# Reading an antibody interface on a cold-shock domain

The surface covered by the binder lay mainly across the β-strands of a cold-shock domain (CSD) protein from Actinomycetota and extended into the neighbouring loops. It mixed valines with arginines and acidic residues. The binder was an antibody Fv, numbered here sequentially along each chain.

Target sequence: MQGVVRSFDPDSGEGVVVRDTDRLDIVLAPDALNGSLFTSLRQGQRVNFDLDSEGRASRVRSGAEKDLGLPDQVQI

Starting Fv: VH: QVQLVQSGAEVKKPGASVKVSCKAFGYTFTSHLIHWVRQAPGQGLEWVGWITPLFGGTNYAQKFQGRVTMTRDTSISTAYMELSRLRSDDTAVYYCARKSDYHGGLAIWGQGTMVTVSS VL: DIQMTQSPSSVSASVGDRVTIACRASESIDSFLNWYQQRPGKAPQLLIYAASNLASGVPSRFSGSGSGTDFTLTINSLQPEDFATYYCQQDDVLTYTFGGGTKLEIK

Structure prediction before any mutation:
């Protein structure tokens, strides 16, 4: 599955991704970044992921093509 | 089976606060975001914000920043929305809602809670 | 913020008619538009998600189309129970915006 990071808390590792096809909100599994190149995620980052048995996002990987490109600052 | 049940109607004076509850039934409460949407009498729908019940992360509409607080108690599968410094134009029905298990869109809604702000 | 403009604000029609309701976004939202029905005194109900997909239990006389900025809800063969207000809603990553609503009155 592909989606965009809606939120991520670097202290707890908690977060939400939004699925590209229909905007379903999917909670990150506690181990979602295990074995990945990521130590953290940023809002607007494009990722690929699988669903675990609880319907949470797991095995988070780099997204296809480009990130959403959301800046650290508010856009007009 | 899947159901959101809200607290009863409230009457408040300007300047007070209100806390509306939304109790979840028939699903794993911590697996789905809870959205809050309001509707003033005779008016349209207005999104207030969402909460992630597992970790308590929130995102509020800019209009409500600084006045709204969303919390939850996972032990009783209940989400809360508190709105402070109430004004007469905060008079509305307040809904909680969640997306379905399969797709986007707010498919499951509470029955609504009428909050009346009058002097 | 993305603004959602619905038209018309109200429409009066007869049972059996075909009704079309428009929704326009201030910038492209791809296909991330939902439609809701709200009957008087009731909570909204999801009709259409992702522009064109019927939600569970929604009659096939409802359909949605569009992408980018221009979207349409169509009701074929209007029924008495379709007397309601209809809202479009964009589902952005950061925020959600509803249209102003379209009130459908049955003659």
């Amino acid at each position: 599955m592909q989606g965009v990071v809606r939120s991520f808390d670097p202290d707890s590792g908690e977060g939400v991704v939004v699925r590209d096809t229909d905007r379903l909100d999917i909670v990150l599994a506690p181990d979602a970044l295990n074995g990945s190149l990521f130590t953290s995620l940023r809002q607007g980052q494009r990722v690929n992921f699988d669903l675990d048995s609880e319907g949470r996002a797991s095995r988070v990987r780099s997204g296809a093509e480009k990130d959403l490109g959301l800046p650290d600052q508010v856009q007009i | 089976q899947v159901q959101l049940v809200q607290s009863g109607a409230e009457v408040k004076k300007p300047g007070a606060s209100v806390k509306v509850s939304c109790k979840a039934f028939g699903y794993t409460f911590t697996s789905h975001l809870i959205h809050w949407v309001r509707q003033a009498p005779g008016q349209g729908l207005e999104w207030v914000g969402w909460i992630t019940p597992l970790f308590g992360g929130t995102n509020y509409a800019q209009k409500f920043q600084g006045r709204v607080t969303m919390t939850r108690d996972t032990s009783i599968s209940t989400a809360y929305m508190e709105l402070s410094r109430l004004r007469s134009d905060d008079t509305a029905v307040y809904y909680c809602a969640r997306k379905s298990d399969y797709h986007g869109g707010l498919a499951i809604w509470g029955q609504g809670t009428m909050v009346t702000v009058s002097s | 913020d993305i603004q959602m403009t619905q038209s018309p604000s109200s429409v009066s029609a007869s049972v059996g008619d075909r009704v079309t309701i428009a929704c326009r976004a201030s910038e492209s939202i791809d296909s991330f538009l939902n439609w809701y029905q709200q009957r008087p005194g009731k909570a909204p109900q999801l009709l259409i998600y992702a522009a064109s997909n019927l939600a569970s239990g929604v009659p096939s006389r409802f359909s949605g189309s569009g992408s980018g900025t221009d979207f349409t809800l169509t009701i074929n063969s209007l029924q008495p129970e379709d007397f309601a207000t209809y809202y479009c809603q964009q589902d952005d990553v950061l925020t959600y915006t509803f249209g102003g609503g379209t009130k459908l009155e049955i003659k």

All structures were computer models, and all effects on binding were predicted from them, not measured. Each step was compared with the parent sequence, meaning the best design up to that point.

## 1. Light-chain L94F

Light-chain L94F was a predicted improvement on the starting sequence. The starting Fv could not be placed reliably on the target, whereas the variant set its new CDR-L3 phenylalanine against target Q43. A flat ring may have offered the glutamine a broader resting surface than leucine did. The mutation was kept.

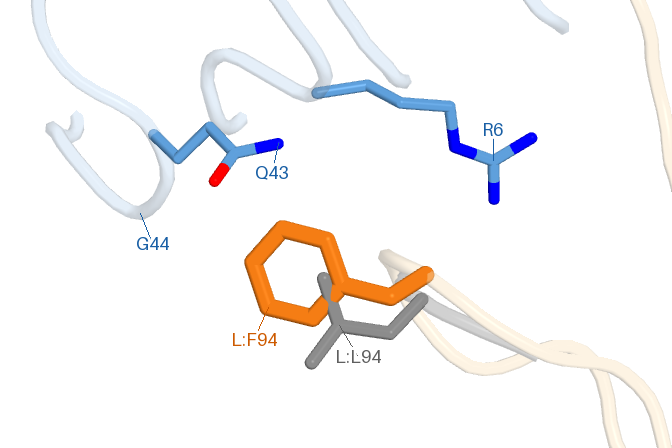
Light-chain L94F near target R6, Q43 and G44, with the old side chain gray, the new one orange and target residues blue. Throughout, dashed lines are the polar contacts of just the one model drawn; the discussion ignores those that don't recur across predictions.

## 2. Light-chain F32Y

With light-chain F32Y, the binder was predicted to hold the target more tightly. The CDR-L1 ring still lay against target D20 and R23, and tyrosine added a hydrogen bond to the D20 backbone. Heavy-chain F55 also gained contact with target D9. Adding a polar link without sacrificing packing plausibly explained the gain, and the mutation was carried forward.

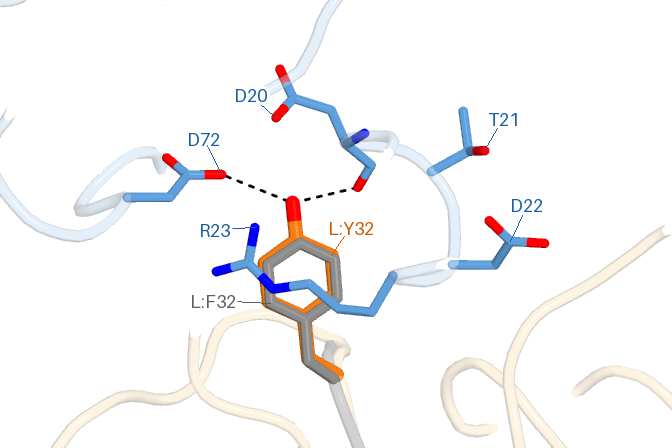
Light-chain F32Y beside target D20, D22 and R23.

## 3. Heavy-chain L33Y/L54Q/Y102V/G105E

For the heavy-chain L33Y/L54Q/Y102V/G105E variant, predicted affinity fell sharply. In the parent sequence, heavy-chain L33 met target R6, V16 and D25, heavy-chain L54 met target E14, and the heavy-chain Y102 backbone bonded to target R19. Heavy-chain G105 grazed target D22, so a glutamate there may have been repelled. The variant had no dependable placement, however, and no single mutation could be blamed. None was kept.

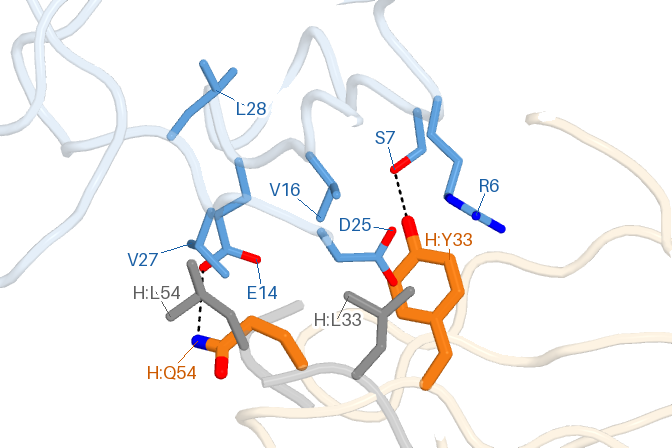
Heavy-chain L33Y and L54Q with target R6, E14, V16 and D25.

## 4. Heavy-chain L54V and light-chain D30F/S31Q/V93I

Heavy-chain L54V with light-chain D30F/S31Q/V93I brought essentially no predicted change. Valine preserved the contact with target E14, and light-chain positions 30 and 31 had no consistent target partner before or after. Light-chain I93 kept the packing against target V4 and the backbone hydrogen bond to target R6, and also reached target V18. These aliphatic exchanges appeared tolerable, but the parent sequence stood.

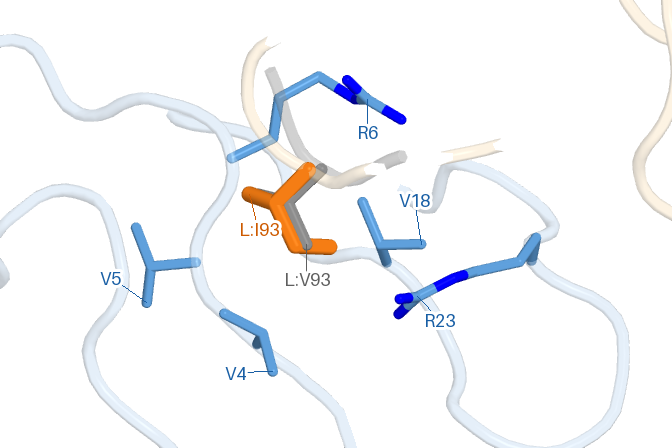
Light-chain V93I among target V4, R6 and V18.

## 5. Light-chain D30T/D91W

With light-chain D30T/D91W, the binder was expected to bind far more weakly, and the pair was discarded. Light-chain D91 had formed a salt bridge with target R6, along with packing and a backbone hydrogen bond to target R23, while light-chain D30 had no regular partner. Crowding by tryptophan between the arginines seemed the likelier cause, although the variant's position was uncertain and neither mutation was tested alone.

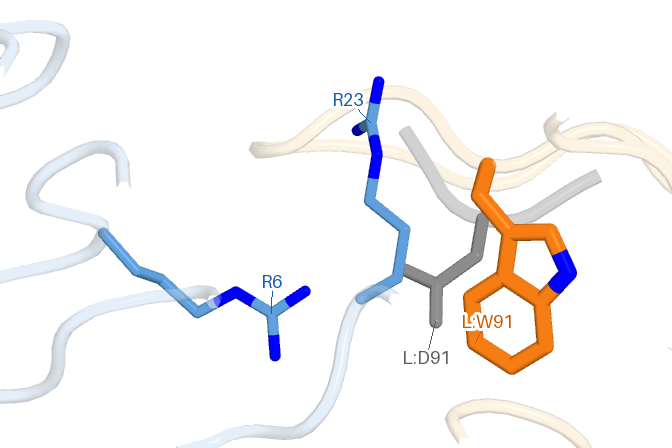
Light-chain D91W with target R6 and R23.

## 6. Heavy-chain T52R/L54R

For heavy-chain T52R/L54R, computed affinity dropped steeply, so the parent sequence was retained. In CDR-H2, T52 had lightly brushed target S7 and V16, and L54 had rested against target E14. Arginine might seem a natural partner for that glutamate, yet no credible complex emerged. Two long, charged side chains may have been too much for this part of the sheet.

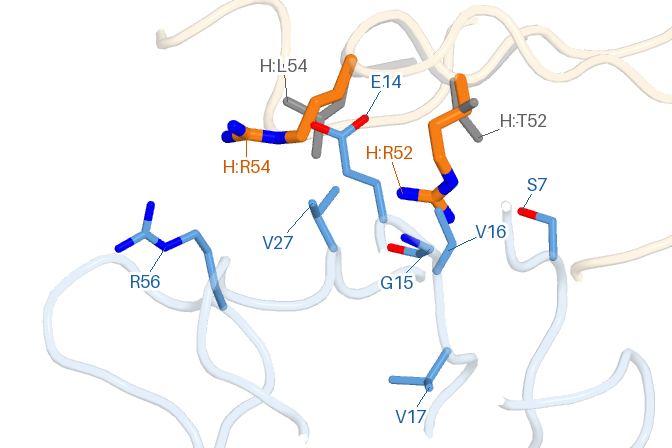
Heavy-chain T52R/L54R, overlaid on the parent pose, near target S7, E14 and V16.

## 7. Heavy-chain H103R and light-chain D30T

Heavy-chain H103R with light-chain D30T was a large predicted regression and was dropped. Heavy-chain H103 had only skimmed target R19, D22 and L24, and the variant could not be positioned with confidence. Arginine may have brought unwelcome charge near target R19. However, light-chain D30T also appeared in step 5, so an indirect effect from it could not be excluded.

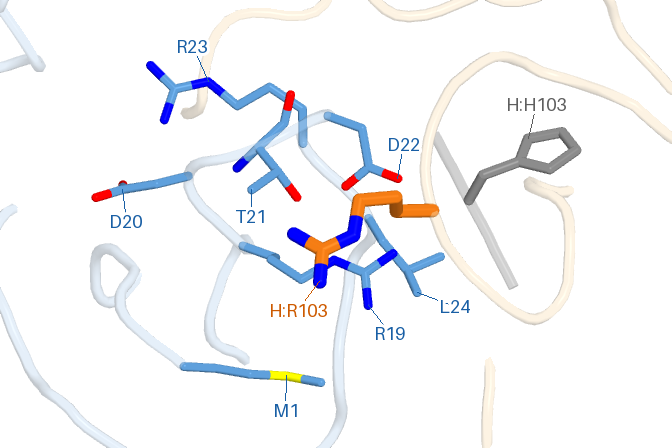
Heavy-chain H103R, overlaid on the parent pose, near target R19, D22 and L24.

## 8. Heavy-chain S100R/Y102F/H103Y and light-chain D91R

With heavy-chain S100R/Y102F/H103Y and light-chain D91R, modelled binding was much weaker, and the set was rejected. The original CDR-H3 residues had made glancing contacts around target L24 and a backbone hydrogen bond to target R19. Light-chain D91R reversed a charge next to target R6 and R23. Repulsion was a reasonable suspect, but the combined mutations and the lack of a reliable pose left the cause open.

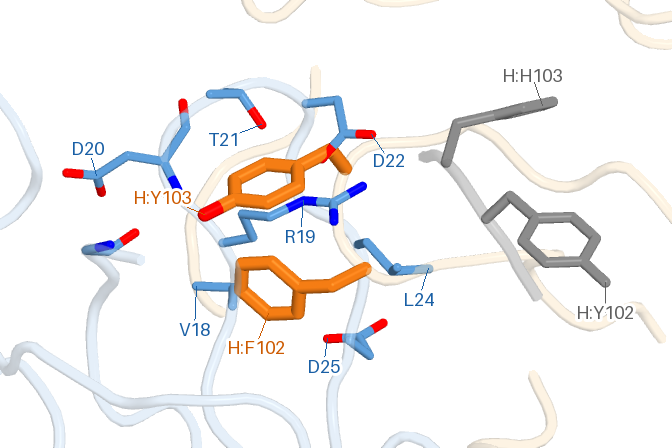
Heavy-chain Y102F and H103Y, overlaid on the parent pose, near target R19, D22 and L24.

## 9. Heavy-chain L33T/F55Y

For the heavy-chain L33T/F55Y variant, predicted affinity stayed about level. Threonine gave up leucine's contact with target V16 but hydrogen-bonded to target R6 and D25. Tyrosine only grazed target S7 and E14, where phenylalanine had covered target S7, D9, E14 and G15. Target R6 lost its salt bridge to light-chain D91 but gained packing from light-chain V93 and F94. Gains and losses may have cancelled, and the pair was not adopted.

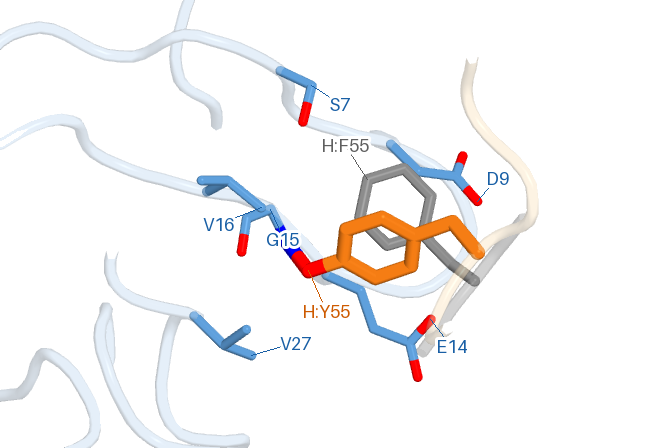
Heavy-chain F55Y with target S7, D9, E14 and G15.

## 10. Light-chain Y49H/Y96W

Light-chain Y49H/Y96W was a major predicted setback and was not retained. Light-chain Y49, a framework residue, had leaned on target D22, and light-chain Y96 had hydrogen-bonded to target R6. The larger tryptophan may have crowded that arginine, but without a trustworthy model of the complex its effect could not be separated from the histidine's.

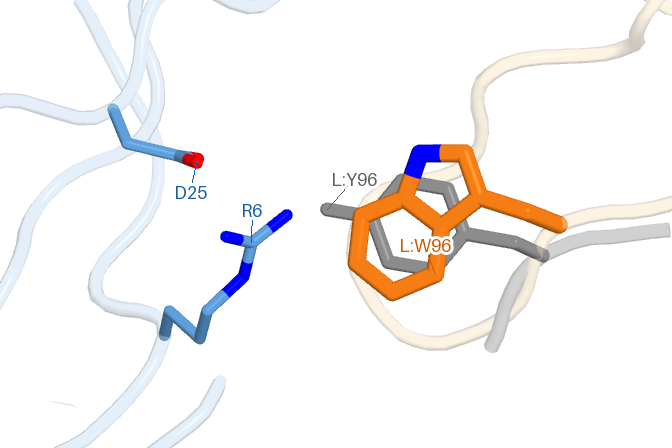
Light-chain Y96W near target R6 and D25.

## 11. Heavy-chain L33Y

With heavy-chain L33Y alone, the binder was predicted to bind much as before. Tyrosine kept leucine's contacts with target R6, V16 and D25 and added a hydrogen bond to target S7, while the salt bridge from light-chain D91 to target R6 disappeared. The position evidently had room for a ring, so this mutation by itself did not account for step 3. The parent sequence was unchanged.

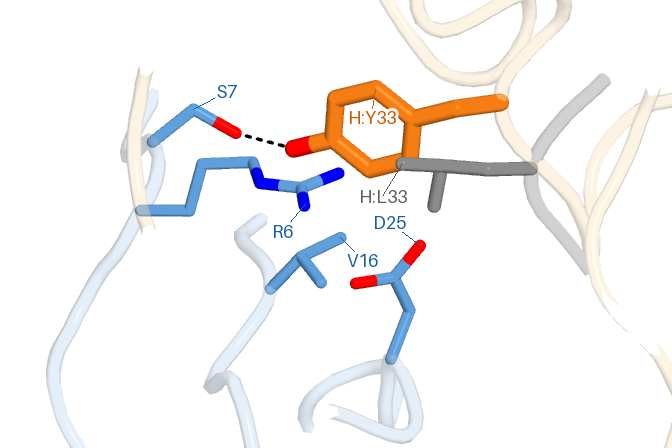
Heavy-chain L33Y with target R6, S7, V16 and D25.

## 12. Heavy-chain T52V/H103L/A107Y and light-chain Y96S

Heavy-chain T52V/H103L/A107Y with light-chain Y96S was a large predicted improvement, and all four mutations were carried forward. Their own contacts explained little. Heavy-chain V52 brushed target S7 and V16 as threonine had, heavy-chain L103 grazed only target L24, and heavy-chain position 107 still made no lasting contact. Light-chain S96 lost the hydrogen bond to target R6.

Elsewhere, light-chain V93 gained packing against target V5 and R6 and a backbone hydrogen bond to target Q43, while hydrogen bonds to target R19, D20 and D22 were lost. This suggested that CDR-L3 had settled more closely onto the strands, although no individual mutation could take the credit.

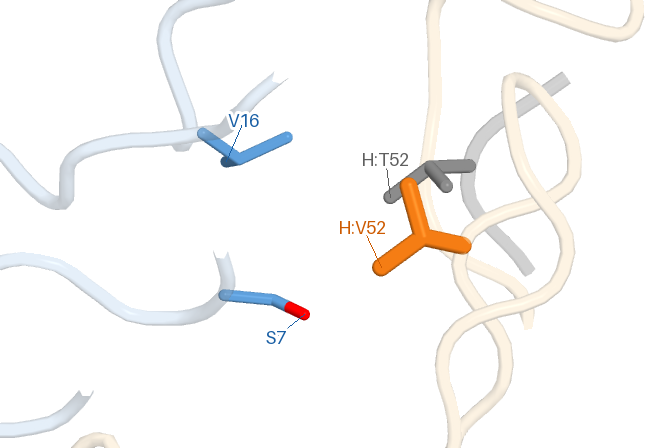
Heavy-chain T52V beside target S7 and V16.

## 13. Heavy-chain F55S

For heavy-chain F55S, computed affinity fell far below that of the new parent sequence. Phenylalanine had spread across target S7, F8, D9, E14 and G15, whereas serine scarcely reached target D9 and E14. Because the mutation came alone, it argued strongly that the ring's broad coverage mattered, even over largely polar residues. Phenylalanine stayed.

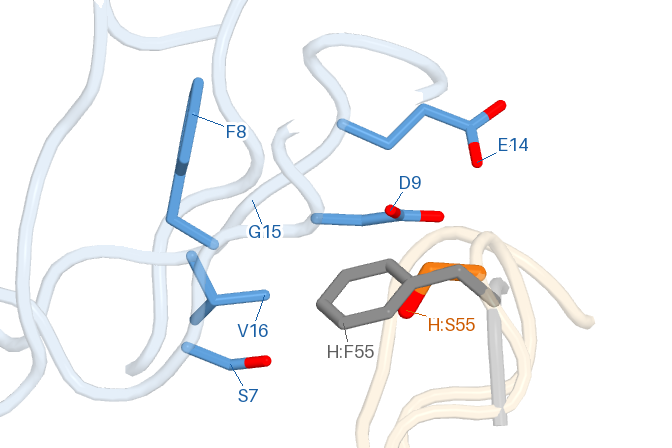
Heavy-chain F55S with target S7, F8, D9, E14 and G15.

## 14. Heavy-chain L54Y

Heavy-chain L54Y was a severe predicted regression and was discarded. Tyrosine maintained leucine's contact with target E14 and added one with target V27, so the contacts did not explain the loss. Given that valine had been tolerated in step 4, the site perhaps suited a compact aliphatic group better than a long polar ring.

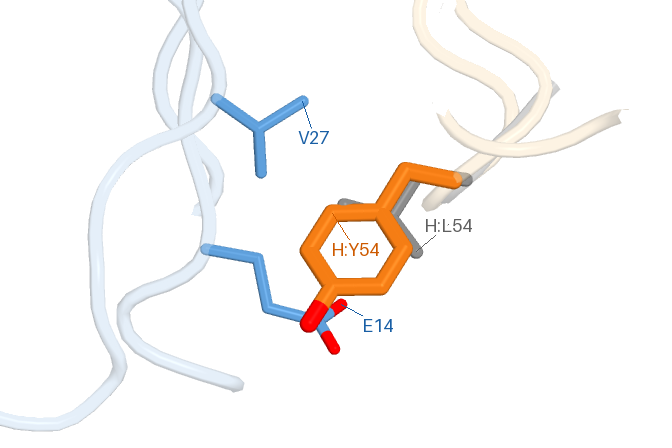
Heavy-chain L54Y beside target E14 and V27.

## 15. Heavy-chain L54S/L103P

With heavy-chain L54S/L103P, the binder was expected to hold the target much less tightly, and neither mutation was kept. Serine exchanged packing against target E14 for a hydrogen bond, and proline met target D22 where leucine had grazed target L24. Light-chain Y49 lost contact with target D22, as did light-chain V93 with target V5. A hydrogen bond competing with water may have been a poor trade, or proline may have distorted CDR-H3.

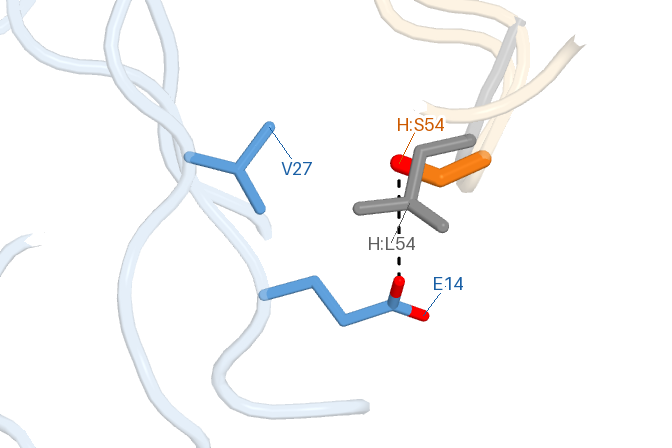
Heavy-chain L54S beside target E14 and V27.

## 16. Heavy-chain Y102V/L103H

For the heavy-chain Y102V/L103H variant, predicted affinity rose, and both mutations were kept. Valine skimmed target L24 as tyrosine had, and the restored histidine lightly touched target D22 as well as L24. Such marginal contacts did not explain the gain. The result did suggest that the benefit of step 12 had not required leucine at heavy-chain position 103.

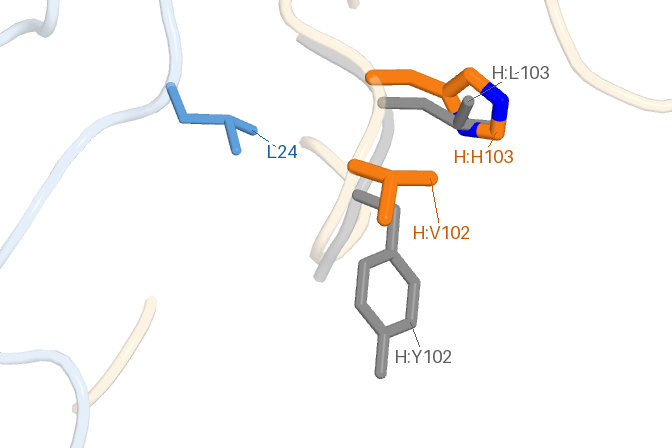
Heavy-chain Y102V/L103H near target L24.

## The resulting design and what the target favored

The best design came from step 16 and was predicted to bind far better than the start, with a confidently modelled interface. It carried heavy-chain T52V/Y102V/A107Y and light-chain F32Y/L94F/Y96S.

Final Fv: VH: QVQLVQSGAEVKKPGASVKVSCKAFGYTFTSHLIHWVRQAPGQGLEWVGWIVPLFGGTNYAQKFQGRVTMTRDTSISTAYMELSRLRSDDTAVYYCARKSDVHGGLYIWGQGTMVTVSS VL: DIQMTQSPSSVSASVGDRVTIACRASESIDSYLNWYQQRPGKAPQLLIYAASNLASGVPSRFSGSGSGTDFTLTINSLQPEDFATYYCQQDDVFTSTFGGGTKLEIK

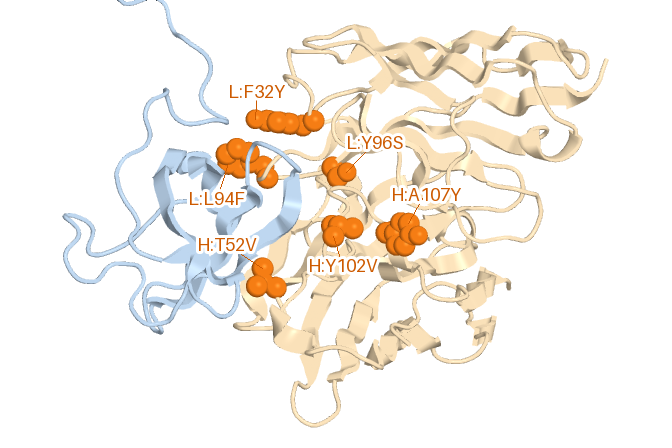
The whole final complex, with the target pale blue, the binder pale orange and side chains that differ from the start as orange spheres.

The predictions most clearly favored aromatic rings at three sites: heavy-chain F55 over the patch around target S7 and E14, light-chain F94 against target Q43, and light-chain Y32 against target R23. Aliphatic side chains suited heavy-chain position 54, beside target E14, and light-chain position 93, on the target's valines.

At the centre, target R6 was surrounded by heavy-chain L33 and W50 and by light-chain D91, D92 and V93. Heavy-chain position 33 accepted varied side chains. Complementary charges paired light-chain D91 with target R6 and heavy-chain K99 with target D25, although the first bridge was sometimes lost without a predicted penalty and the lysine was never mutated.

The predictions argued against serine at heavy-chain position 55 and tyrosine at 54. Less certainly, because those mutations came in groups, they disfavored arginine in the heavy-chain loops, polar residues at heavy-chain position 54, and bulkier side chains at light-chain positions 91 and 96. Overall, they favored well-fitted packing across the strands over simply adding hydrogen bonds or charge.